# Nanobody mutations against a Wenyingzhuangia repeat domain protein

The target is a bacterial repeat domain-containing protein from Wenyingzhuangia.

Target sequence: MKRLLFISIFALFLTSCIKDDDDCNLNYRFDTLPVESITLPSSFELNEKYDITINYNLPNSSHNFYQLYFEHNNKERIVAVISYVNEDVSATGPVINKDYTFKLTAAQEDEYIFKIWKGKDENDDDIYETFTVPVIDSSQN

Starting nanobody, numbered sequentially: QVQLQESGGGLVQAGGSLRLSCAASGSSISNGGVGWYRQAPGKQREFVAISFIPDPLYAGSVKGRFTISRDNAKNTVYLQMNSLEPEDTAVYYCNVYKFTKDYWGQGTQVTVSA

In silico complex, binder last:
């Protein structure tokens, strides 16, 4: 009699690293988290400094803030959050909402085009929400 | 597209030291996560270190003996391995995480003889 092996991908791993388990190897990896919102002024003044605040979520207890992802591409500014993930901790616990504030000197002329990353669609393409902030040079008036 | 090339592996006696290097090309690693992993024969790949959190994180088995660093100007990641033990024998992999994508080197063999 041949046994049919049904390969079930239901790997329900509640991975918990009990403190008394000295052989527990913590596994870390990186992940990217979407930006929920960004707070921008209606305009920048050329060469002035601004505090820019983004809002994001840690989806569960395994995610931790690693760094801001902030890519410059001409006038575009791509914004996301990089997290590090502890794979030996159960992906449980509540969503934790966070703010992150960074400084920006408005040295780019004419405008900034902020693209906050919203995740990927079903075709694995990046989703962005886009905000344009004009740059004003009041020194010329 | 990031390409990674590890070097600096080899055979060393227990108690010795090696410095692994991972040269990145194609893109800067300054906006990326960087780490080292290793795989011993017959074992799963395991975490060794990640850098650029206020302090690096290390696996318990290497803490105090290994040091991860990076030089963004040279686009290179390093792993200084001191007080090597036979249990450190593995293929060591450099990892760079660049906006939604992991990049891996081909690995470099480290063999620690008793």
């Amino acid at each position: 009699m041949k046994r049919l092996l049904f390969i079930s991908i239901f790997a329900l791993f509640l991975t918990s690293c009990i403190k008394d388990d000295d052989d527990c190897n913590l596994n870390y990896r990186f992940d990217t988290l979407p930006v929920e919102s960004i707070t921008l002024p209606s305009s920048f003044e050329l060469n002035e400094k601004y505090d820019i605040t983004i809002n994001y979520n840690l989806p569960n207890s395994s995610h931790n803030f690693y760094q801001l992802y902030f890519e410059h591409n001409n006038k575009e500014r791509i914004v996301a959050v990089i997290s590090y993930v502890n794979e030996d901790v159960s992906a449980t616990g509540p969503v934790i909402n966070k703010d992150y504030t960074f400084k920006l000197t408005a040295a780019q002329e004419d405008e900034y085009i902020f693209k906050i990353w919203k995740g990927k669609d079903e075709n694995d393409d990046d989703i962005y929400e886009t905000f344009t902030v004009p740059v004003i040079d009041s020194s010329q008036n | 597209q990031v390409q990674l090339q590890e070097s600096g592996g080899g055979l060393v006696q227990a108690g010795g030291s090696l410095r692994l290097s991972c040269a990145a090309s194609g893109s800067s690693i300054s906006n990326g996560g960087v780490g080292w992993y290793r795989q011993a024969p017959g074992k799963q790949r395991e975490f060794v270190a990640i850098s650029f959190i206020p302090d690096p994180l290390y696996a318990g088995s290497v803490k105090g003996r290994f040091t991860i660093s990076r030089d963004n100007a040279k686009n290179t990641v390093y792993l200084q391995m001191n007080s090597l033990e036979p249990e450190d024998t593995a293929v060591y992999y450099c990892n760079v995480y660049k906006f939604t994508k992991d990049y891996w080197g081909q690995g470099t063999q480290v063999t620690v003889s008793a």

All structures and binding changes here are a model's predictions, not measurements.

## Round 1: S51W/F99Y

S51W/F99Y leaves computed binding about level, so the starting design remains the incumbent. In the binder's CDR3, Tyr99 gives up packing on target Thr32 but reaches Tyr128 and hydrogen bonds to it and Trp117. In CDR2, Trp51 keeps the serine's backbone hydrogen bond to target Tyr66, an interaction that needs no particular side chain.

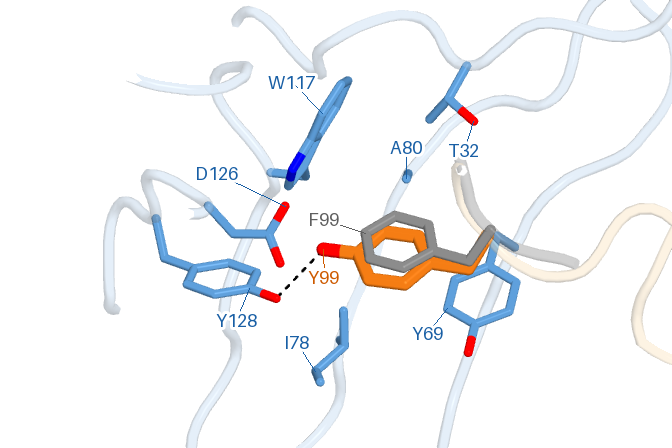
F99Y near target Tyr69, Trp117 and Tyr128, with the old side chain gray, the new one orange and target residues blue. Dashes in these pictures mark polar contacts in a single prediction; only those that persist from model to model count as bonds in the text.

## Round 2: G33A/F52P/Y97H

With G33A/F52P/Y97H, predicted affinity rises, and this design becomes the incumbent. In CDR1, Ala33 packs against target Phe30 and Tyr66, which glycine only grazed. Binder Pro52 largely gives up the phenylalanine's contact with Tyr66. His97 in CDR3 retains packing on target Phe30, Asp31 and Ile82 and a hydrogen bond to Thr32, though not the tyrosine's bond to that residue's backbone. The new methyl may fill a small gap, but the mutations' contributions cannot be separated.

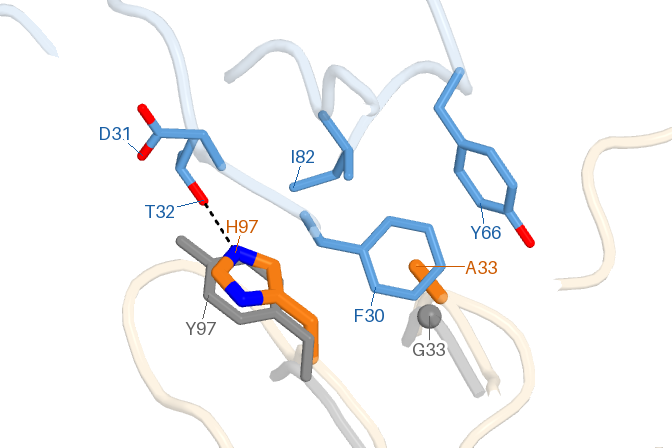
Y97H and G33A beside target Phe30, Thr32, Tyr66 and Ile82.

## Round 3: G32A/V34A

G32A/V34A is computed to be favorable and is carried forward in the new incumbent. Before and after, binder position 32 only brushes target Gln67, and position 34 lies at the fringe of Phe30 and Tyr66. These contacts do not explain the gain, though replacing a flexible glycine may help settle CDR1.

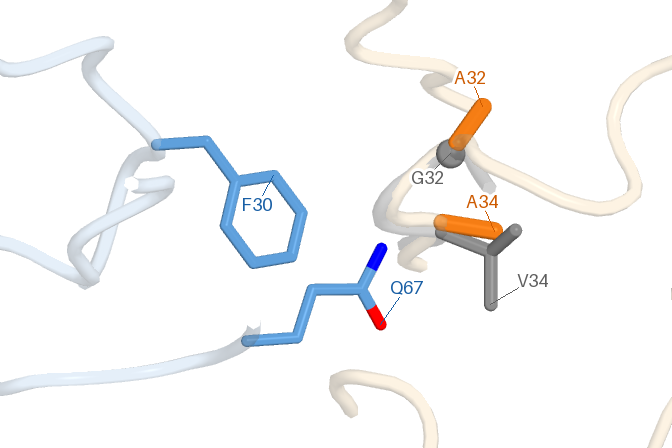
V34A and G32A near target Phe30 and Gln67.

## Round 4: N31Y/A33I

Computed binding goes down sharply with N31Y/A33I. The incumbent's Asn31, in CDR1, packs on target Tyr69 and hydrogen bonds to it, while its backbone bonds to Gln67. Tyr31 loses these bonds despite reaching Phe70 and Glu71. Binder Ile33 extends to target Gln67 and Ile82, while Ile50 loses target Tyr84 and Phe99 loses Ala80, suggesting that added bulk displaces neighboring contacts.

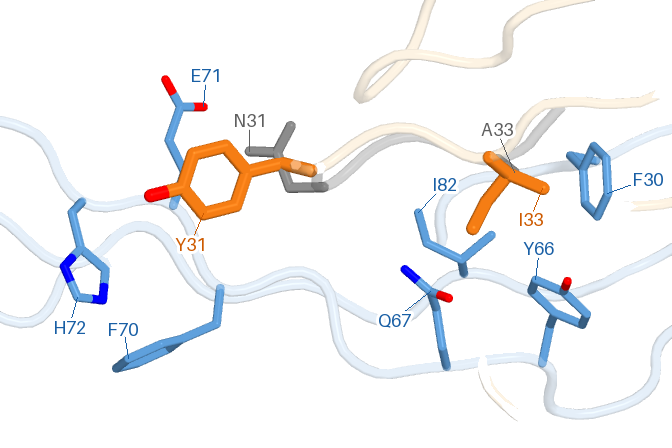
N31Y and A33I among target Phe30, Tyr66, Gln67, Phe70, Glu71 and Ile82.

## Round 5: N31R/L57V

N31R/L57V yields a poorer predicted binder than the incumbent. Binder Arg31 keeps the backbone bond to target Gln67 but neither packs on nor bonds to Tyr69. In CDR2, Leu57 spans target Tyr28 and Tyr84, whereas the shorter valine reaches only Tyr28. Either loss could account for the decline.

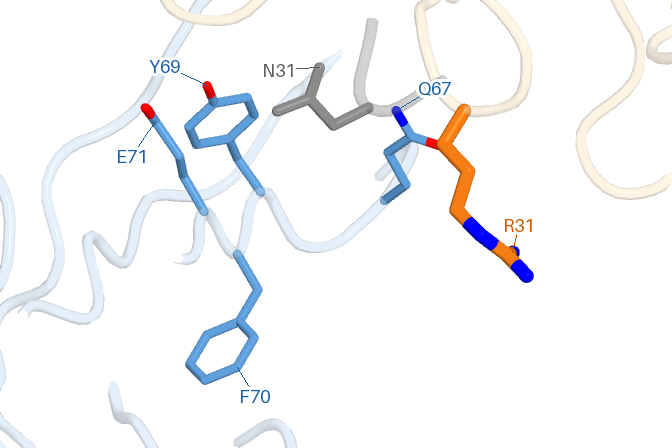
N31R alongside target Gln67, Tyr69, Phe70 and Glu71.

## Round 6: N31G/S51Y

Predicted affinity falls with N31G/S51Y. The backbone bonds from binder positions 31 and 51 to target Gln67 and Tyr66 survive, and binder Ser61 gains a hydrogen bond to target Asn25. Glycine, however, has no side chain to engage Tyr69, a plausible cause of the drop.

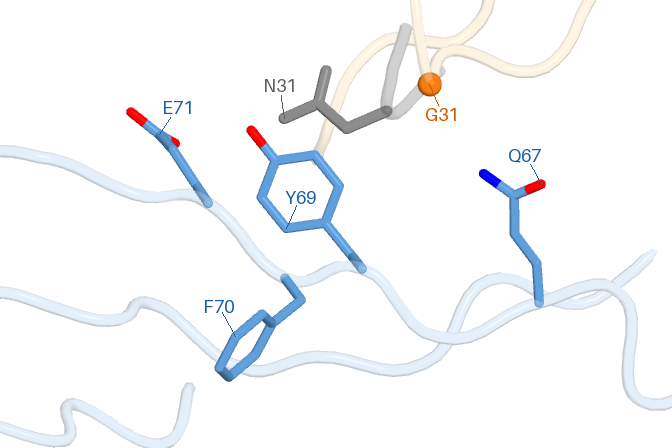
N31G near target Gln67 and Tyr69.

## Round 7: N31V/D102G

The N31V/D102G pair is computed to be unfavorable. Binder Val31 preserves packing on target Tyr69 and the backbone bond to Gln67, but its nonpolar side chain cannot hydrogen bond. In CDR3, Gly102 loses the aspartate's marginal contact with target Phe30. Packing on Tyr69 alone may be insufficient, although the glycine could also loosen its loop.

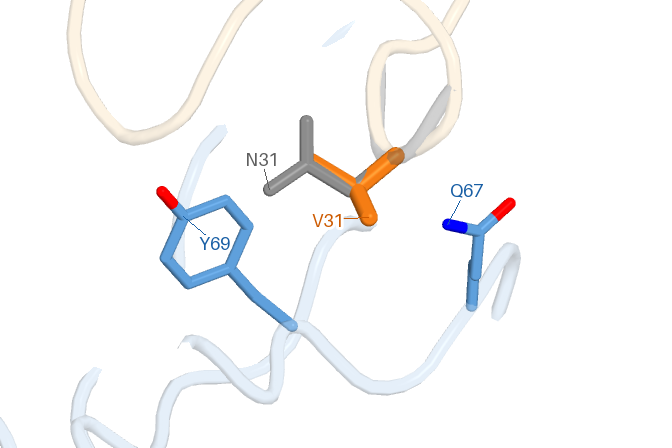
N31V beside target Gln67 and Tyr69, with the old binder laid onto the new pose.

## Round 8: N31R/I50L/L57A

N31R/I50L/L57A makes a much poorer predicted binder. Binder Arg31 now bonds to the backbone of target Phe70, again abandoning Tyr69. In CDR2, Leu50 adds target Tyr28 to the isoleucine's contacts with Phe30 and Tyr84, but Ala57 reaches neither Tyr28 nor Tyr84. The new contacts apparently cannot replace those surrendered.

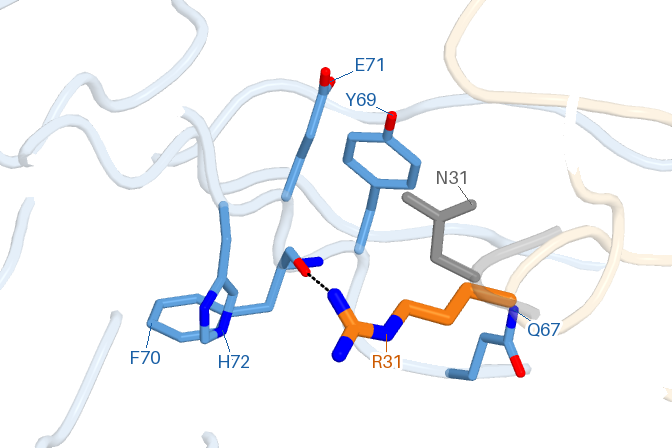
N31R near target Tyr69, Phe70 and Glu71.

## Round 9: I50K/S51P/T100E

Under I50K/S51P/T100E, predicted affinity falls steeply. Binder Lys50 still packs on target Phe30 and Tyr84, but brings a charge to an aromatic surface. Pro51, which has no amide hydrogen, loses the backbone bond to Tyr66. In CDR3, Glu100 keeps the threonine's packing on target Thr32, Trp117 and Lys120 without forming a salt bridge, and neighboring Phe99 loses target Ile78. Any of these could contribute.

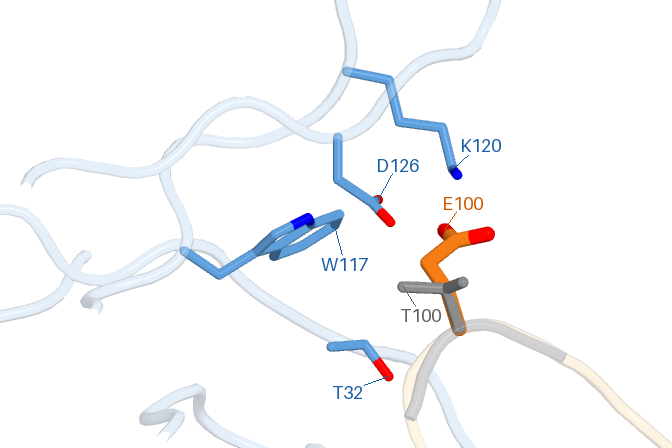
T100E among target Thr32, Trp117, Lys120 and Asp126.

## Round 10: P52Q/N95M/H97F

Computed binding goes down with P52Q/N95M/H97F. Binder Gln52 packs on target Tyr66 and Tyr84, Met95 in CDR3 packs on Phe30 where asparagine hardly reached, and framework Glu46 gains a hydrogen bond to target Asn25. Phe97 retains the histidine's packing but cannot bond to target Thr32, a loss that may outweigh those additions.

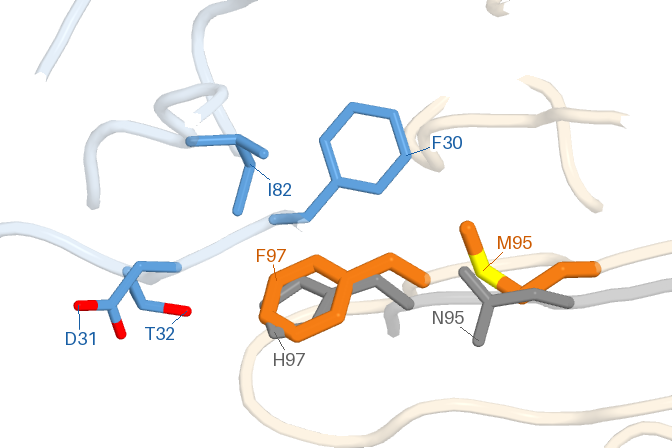
H97F and N95M against target Phe30, Asp31, Thr32 and Ile82.

## Round 11: P52R/T100F

P52R/T100F is computed to be strongly unfavorable. Binder Arg52 packs on target Tyr66 and Tyr84 and hydrogen bonds to the latter. Phe100 keeps target Lys120 but trades Thr32 and Trp117 for Asp126. The ring may fit poorly where threonine sat, or removing proline may alter the shape of CDR2.

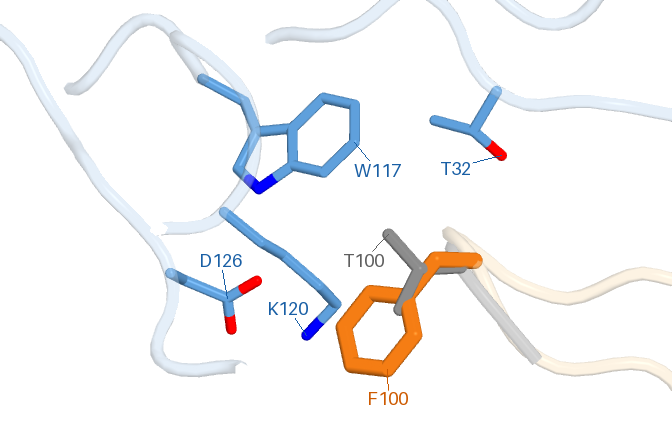
T100F near target Thr32, Trp117, Lys120 and Asp126.

## Round 12: L57N/F99A

Predicted affinity falls far below the incumbent's with L57N/F99A. Polar Asn57 in the binder makes no lasting contact with the target, leaving Tyr28 and Tyr84 without their leucine partner. Binder Ala99 keeps a backbone bond to target Thr32 and packing on Tyr69, but loses Ile78, Ala80, Trp117 and Tyr128. Stripping hydrophobic packing from both patches probably explains the result.

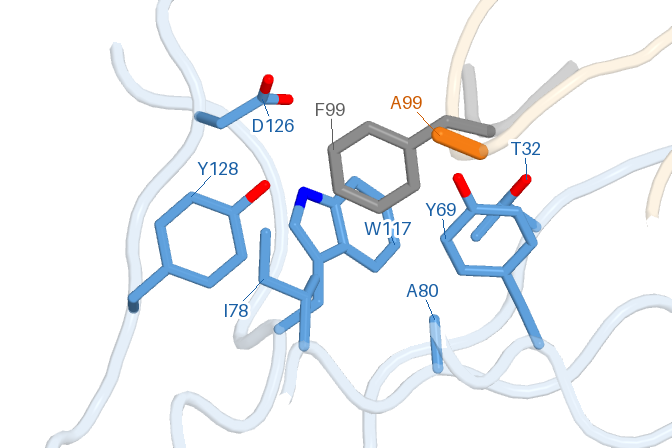
F99A facing target Tyr69, Ile78, Ala80, Trp117 and Tyr128.

## Round 13: A33F/I50L

A33F/I50L gives a far poorer predicted binder. Like isoleucine before it, binder Phe33 extends to target Gln67 and Ile82. Binder His97 loses Ile82, Phe99 loses target Ala80, and Leu50 holds only Phe30, although Thr100 gains a hydrogen bond to target Lys120. The pattern suggests crowding around position 33.

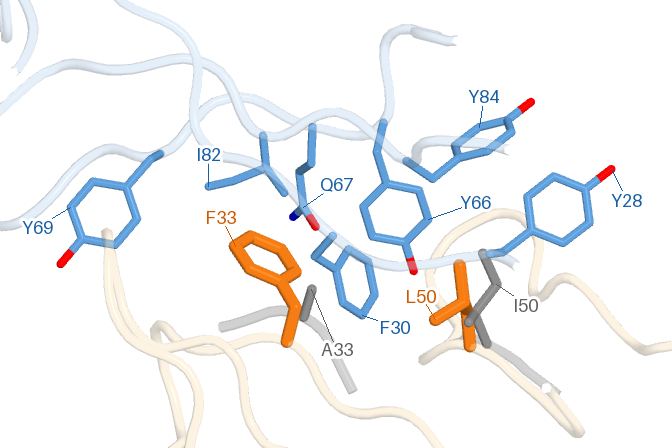
A33F and I50L among target Phe30, Tyr66, Gln67, Ile82 and Tyr84.

## Round 14: A33M/T100I

With A33M/T100I, computed binding goes down markedly. Binder Met33 also reaches target Gln67 and Ile82, and His97 again loses Ile82. Binder Ile100 keeps the threonine's packing partners, while Pro52 and Ile53 gain contact with target Tyr66. Even a flexible side chain seems too large at 33, though losing the hydroxyl at 100 may also matter.

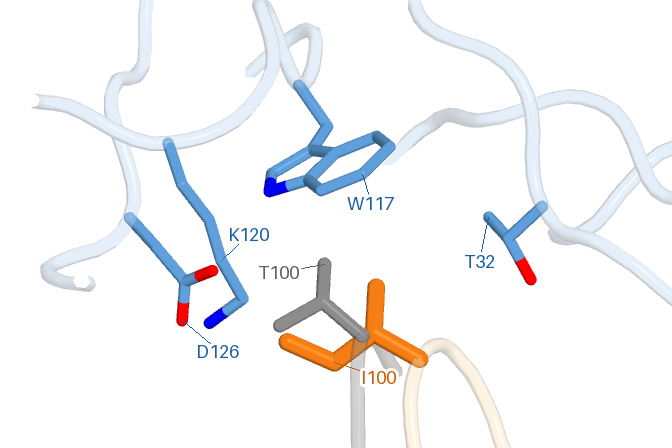
T100I beside target Thr32, Trp117 and Lys120.

## Round 15: N31Y/A34Y/I50V

The N31Y/A34Y/I50V combination is computed to be highly unfavorable. Binder Tyr31 packs along target Tyr69, Phe70 and Glu71 and keeps the backbone bond to Gln67, but lacks the bond to Tyr69. Tyr34 remains as peripheral as alanine, and the shorter Val50 holds target Phe30 but loses Tyr84. Both losses are plausible causes, and the bulk at 34 could also strain the nanobody.

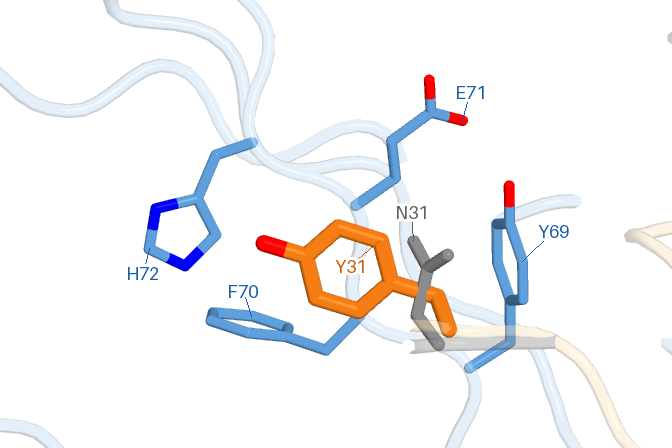
N31Y along target Tyr69, Phe70, Glu71 and His72.

## Round 16: A34M/L57V

Predicted affinity falls with A34M/L57V. Binder Met34, like alanine, only skims target Phe30 and Tyr66. As in round 5, Val57 retains target Tyr28 but loses Tyr84, supporting the inference that this position needs leucine's reach.

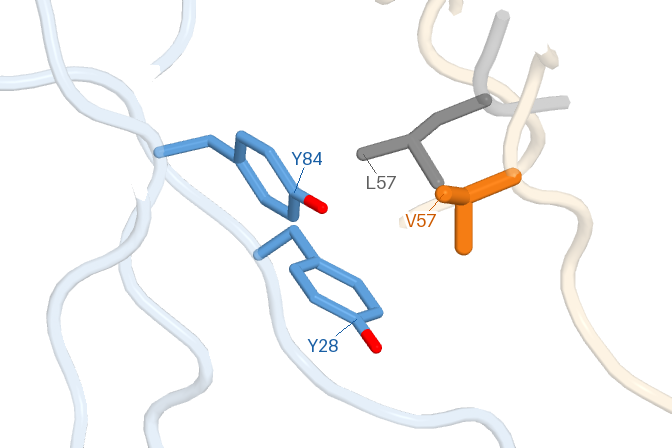
L57V beside target Tyr28 and Tyr84.

## Round 17: P52H/F99L/T100F

P52H/F99L/T100F sends computed binding down sharply. Binder His52 packs on target Tyr66 and Tyr84, and Phe100 adds Asp126 while this time keeping Thr32, Trp117 and Lys120. Binder Leu99, however, retains only what alanine did: Tyr69 and the backbone bond to Thr32. Hydrophobicity alone seems inadequate at 99, where an aromatic ring can reach Ala80, Trp117 and Tyr128.

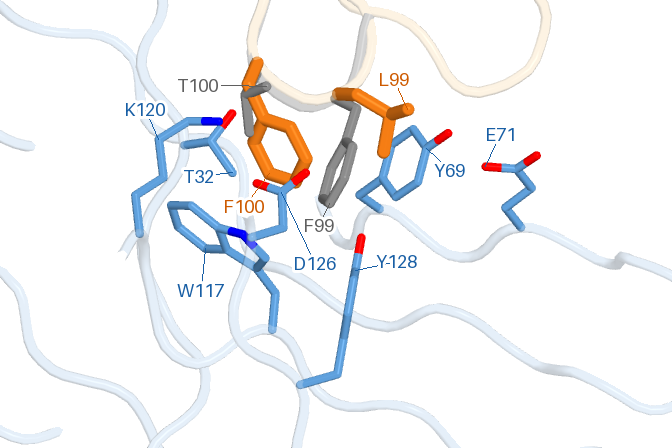
F99L and T100F near target Thr32, Tyr69, Trp117, Lys120 and Tyr128.

## The resulting design

The best design is the incumbent from round 3, carrying G32A/G33A/V34A/F52P/Y97H. It is a far better predicted binder than the start, and its interface is modelled with confidence.

Final sequence: QVQLQESGGGLVQAGGSLRLSCAASGSSISNAAAGWYRQAPGKQREFVAISPIPDPLYAGSVKGRFTISRDNAKNTVYLQMNSLEPEDTAVYYCNVHKFTKDYWGQGTQVTVSA

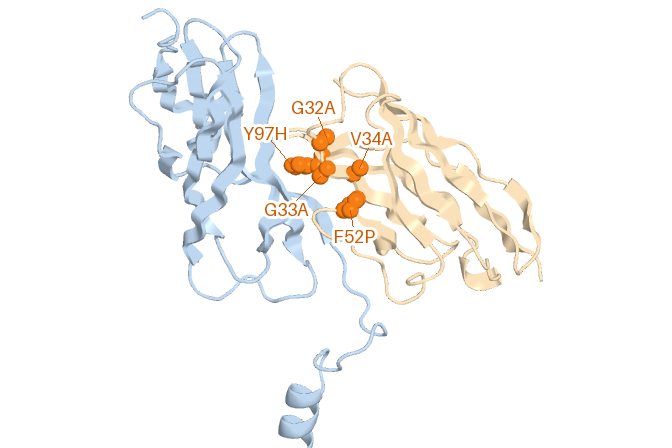
The whole final complex, with the target pale blue, the binder pale orange and side chains that differ from the start as orange spheres.

## What the predictions favor

The predictions favor a close fit to the target's aromatic-rich strands, although every preference is inferred from mutations made in combination. Binder Ile50 and Leu57 supply hydrophobic cover for target Tyr28, Phe30 and Tyr84. Position 99 appears to need an aromatic ring against target Tyr69, Ala80 and Trp117, with phenylalanine retained and tyrosine apparently tolerated in the starting design. Alanine suits the small space at 33, against target Phe30 and Tyr66.

Polar side chains are favored at binder Asn31 and His97, which hydrogen bond to target Tyr69 and Thr32, respectively, and the compact Thr100 suits the site by Trp117 and Lys120. Backbone bonds from binder 31, 51 and 99 to target Gln67, Tyr66 and Thr32 secure the loops, while framework Tyr37 and Phe47 engage target Tyr28. Alanines at 32 and 34 and proline at 52 accompany the gains despite little direct contact.

The predictions argue against side chains larger than alanine at 33, shorter ones at 57, nonaromatic ones at 99, charge at 50, proline at 51 and loss of the hydrogen bonds at 31 and 97. Larger residues at 31, 33, 52 and 100 often touch more of the target, yet every design that introduces one into the improved incumbent is a poorer predicted binder.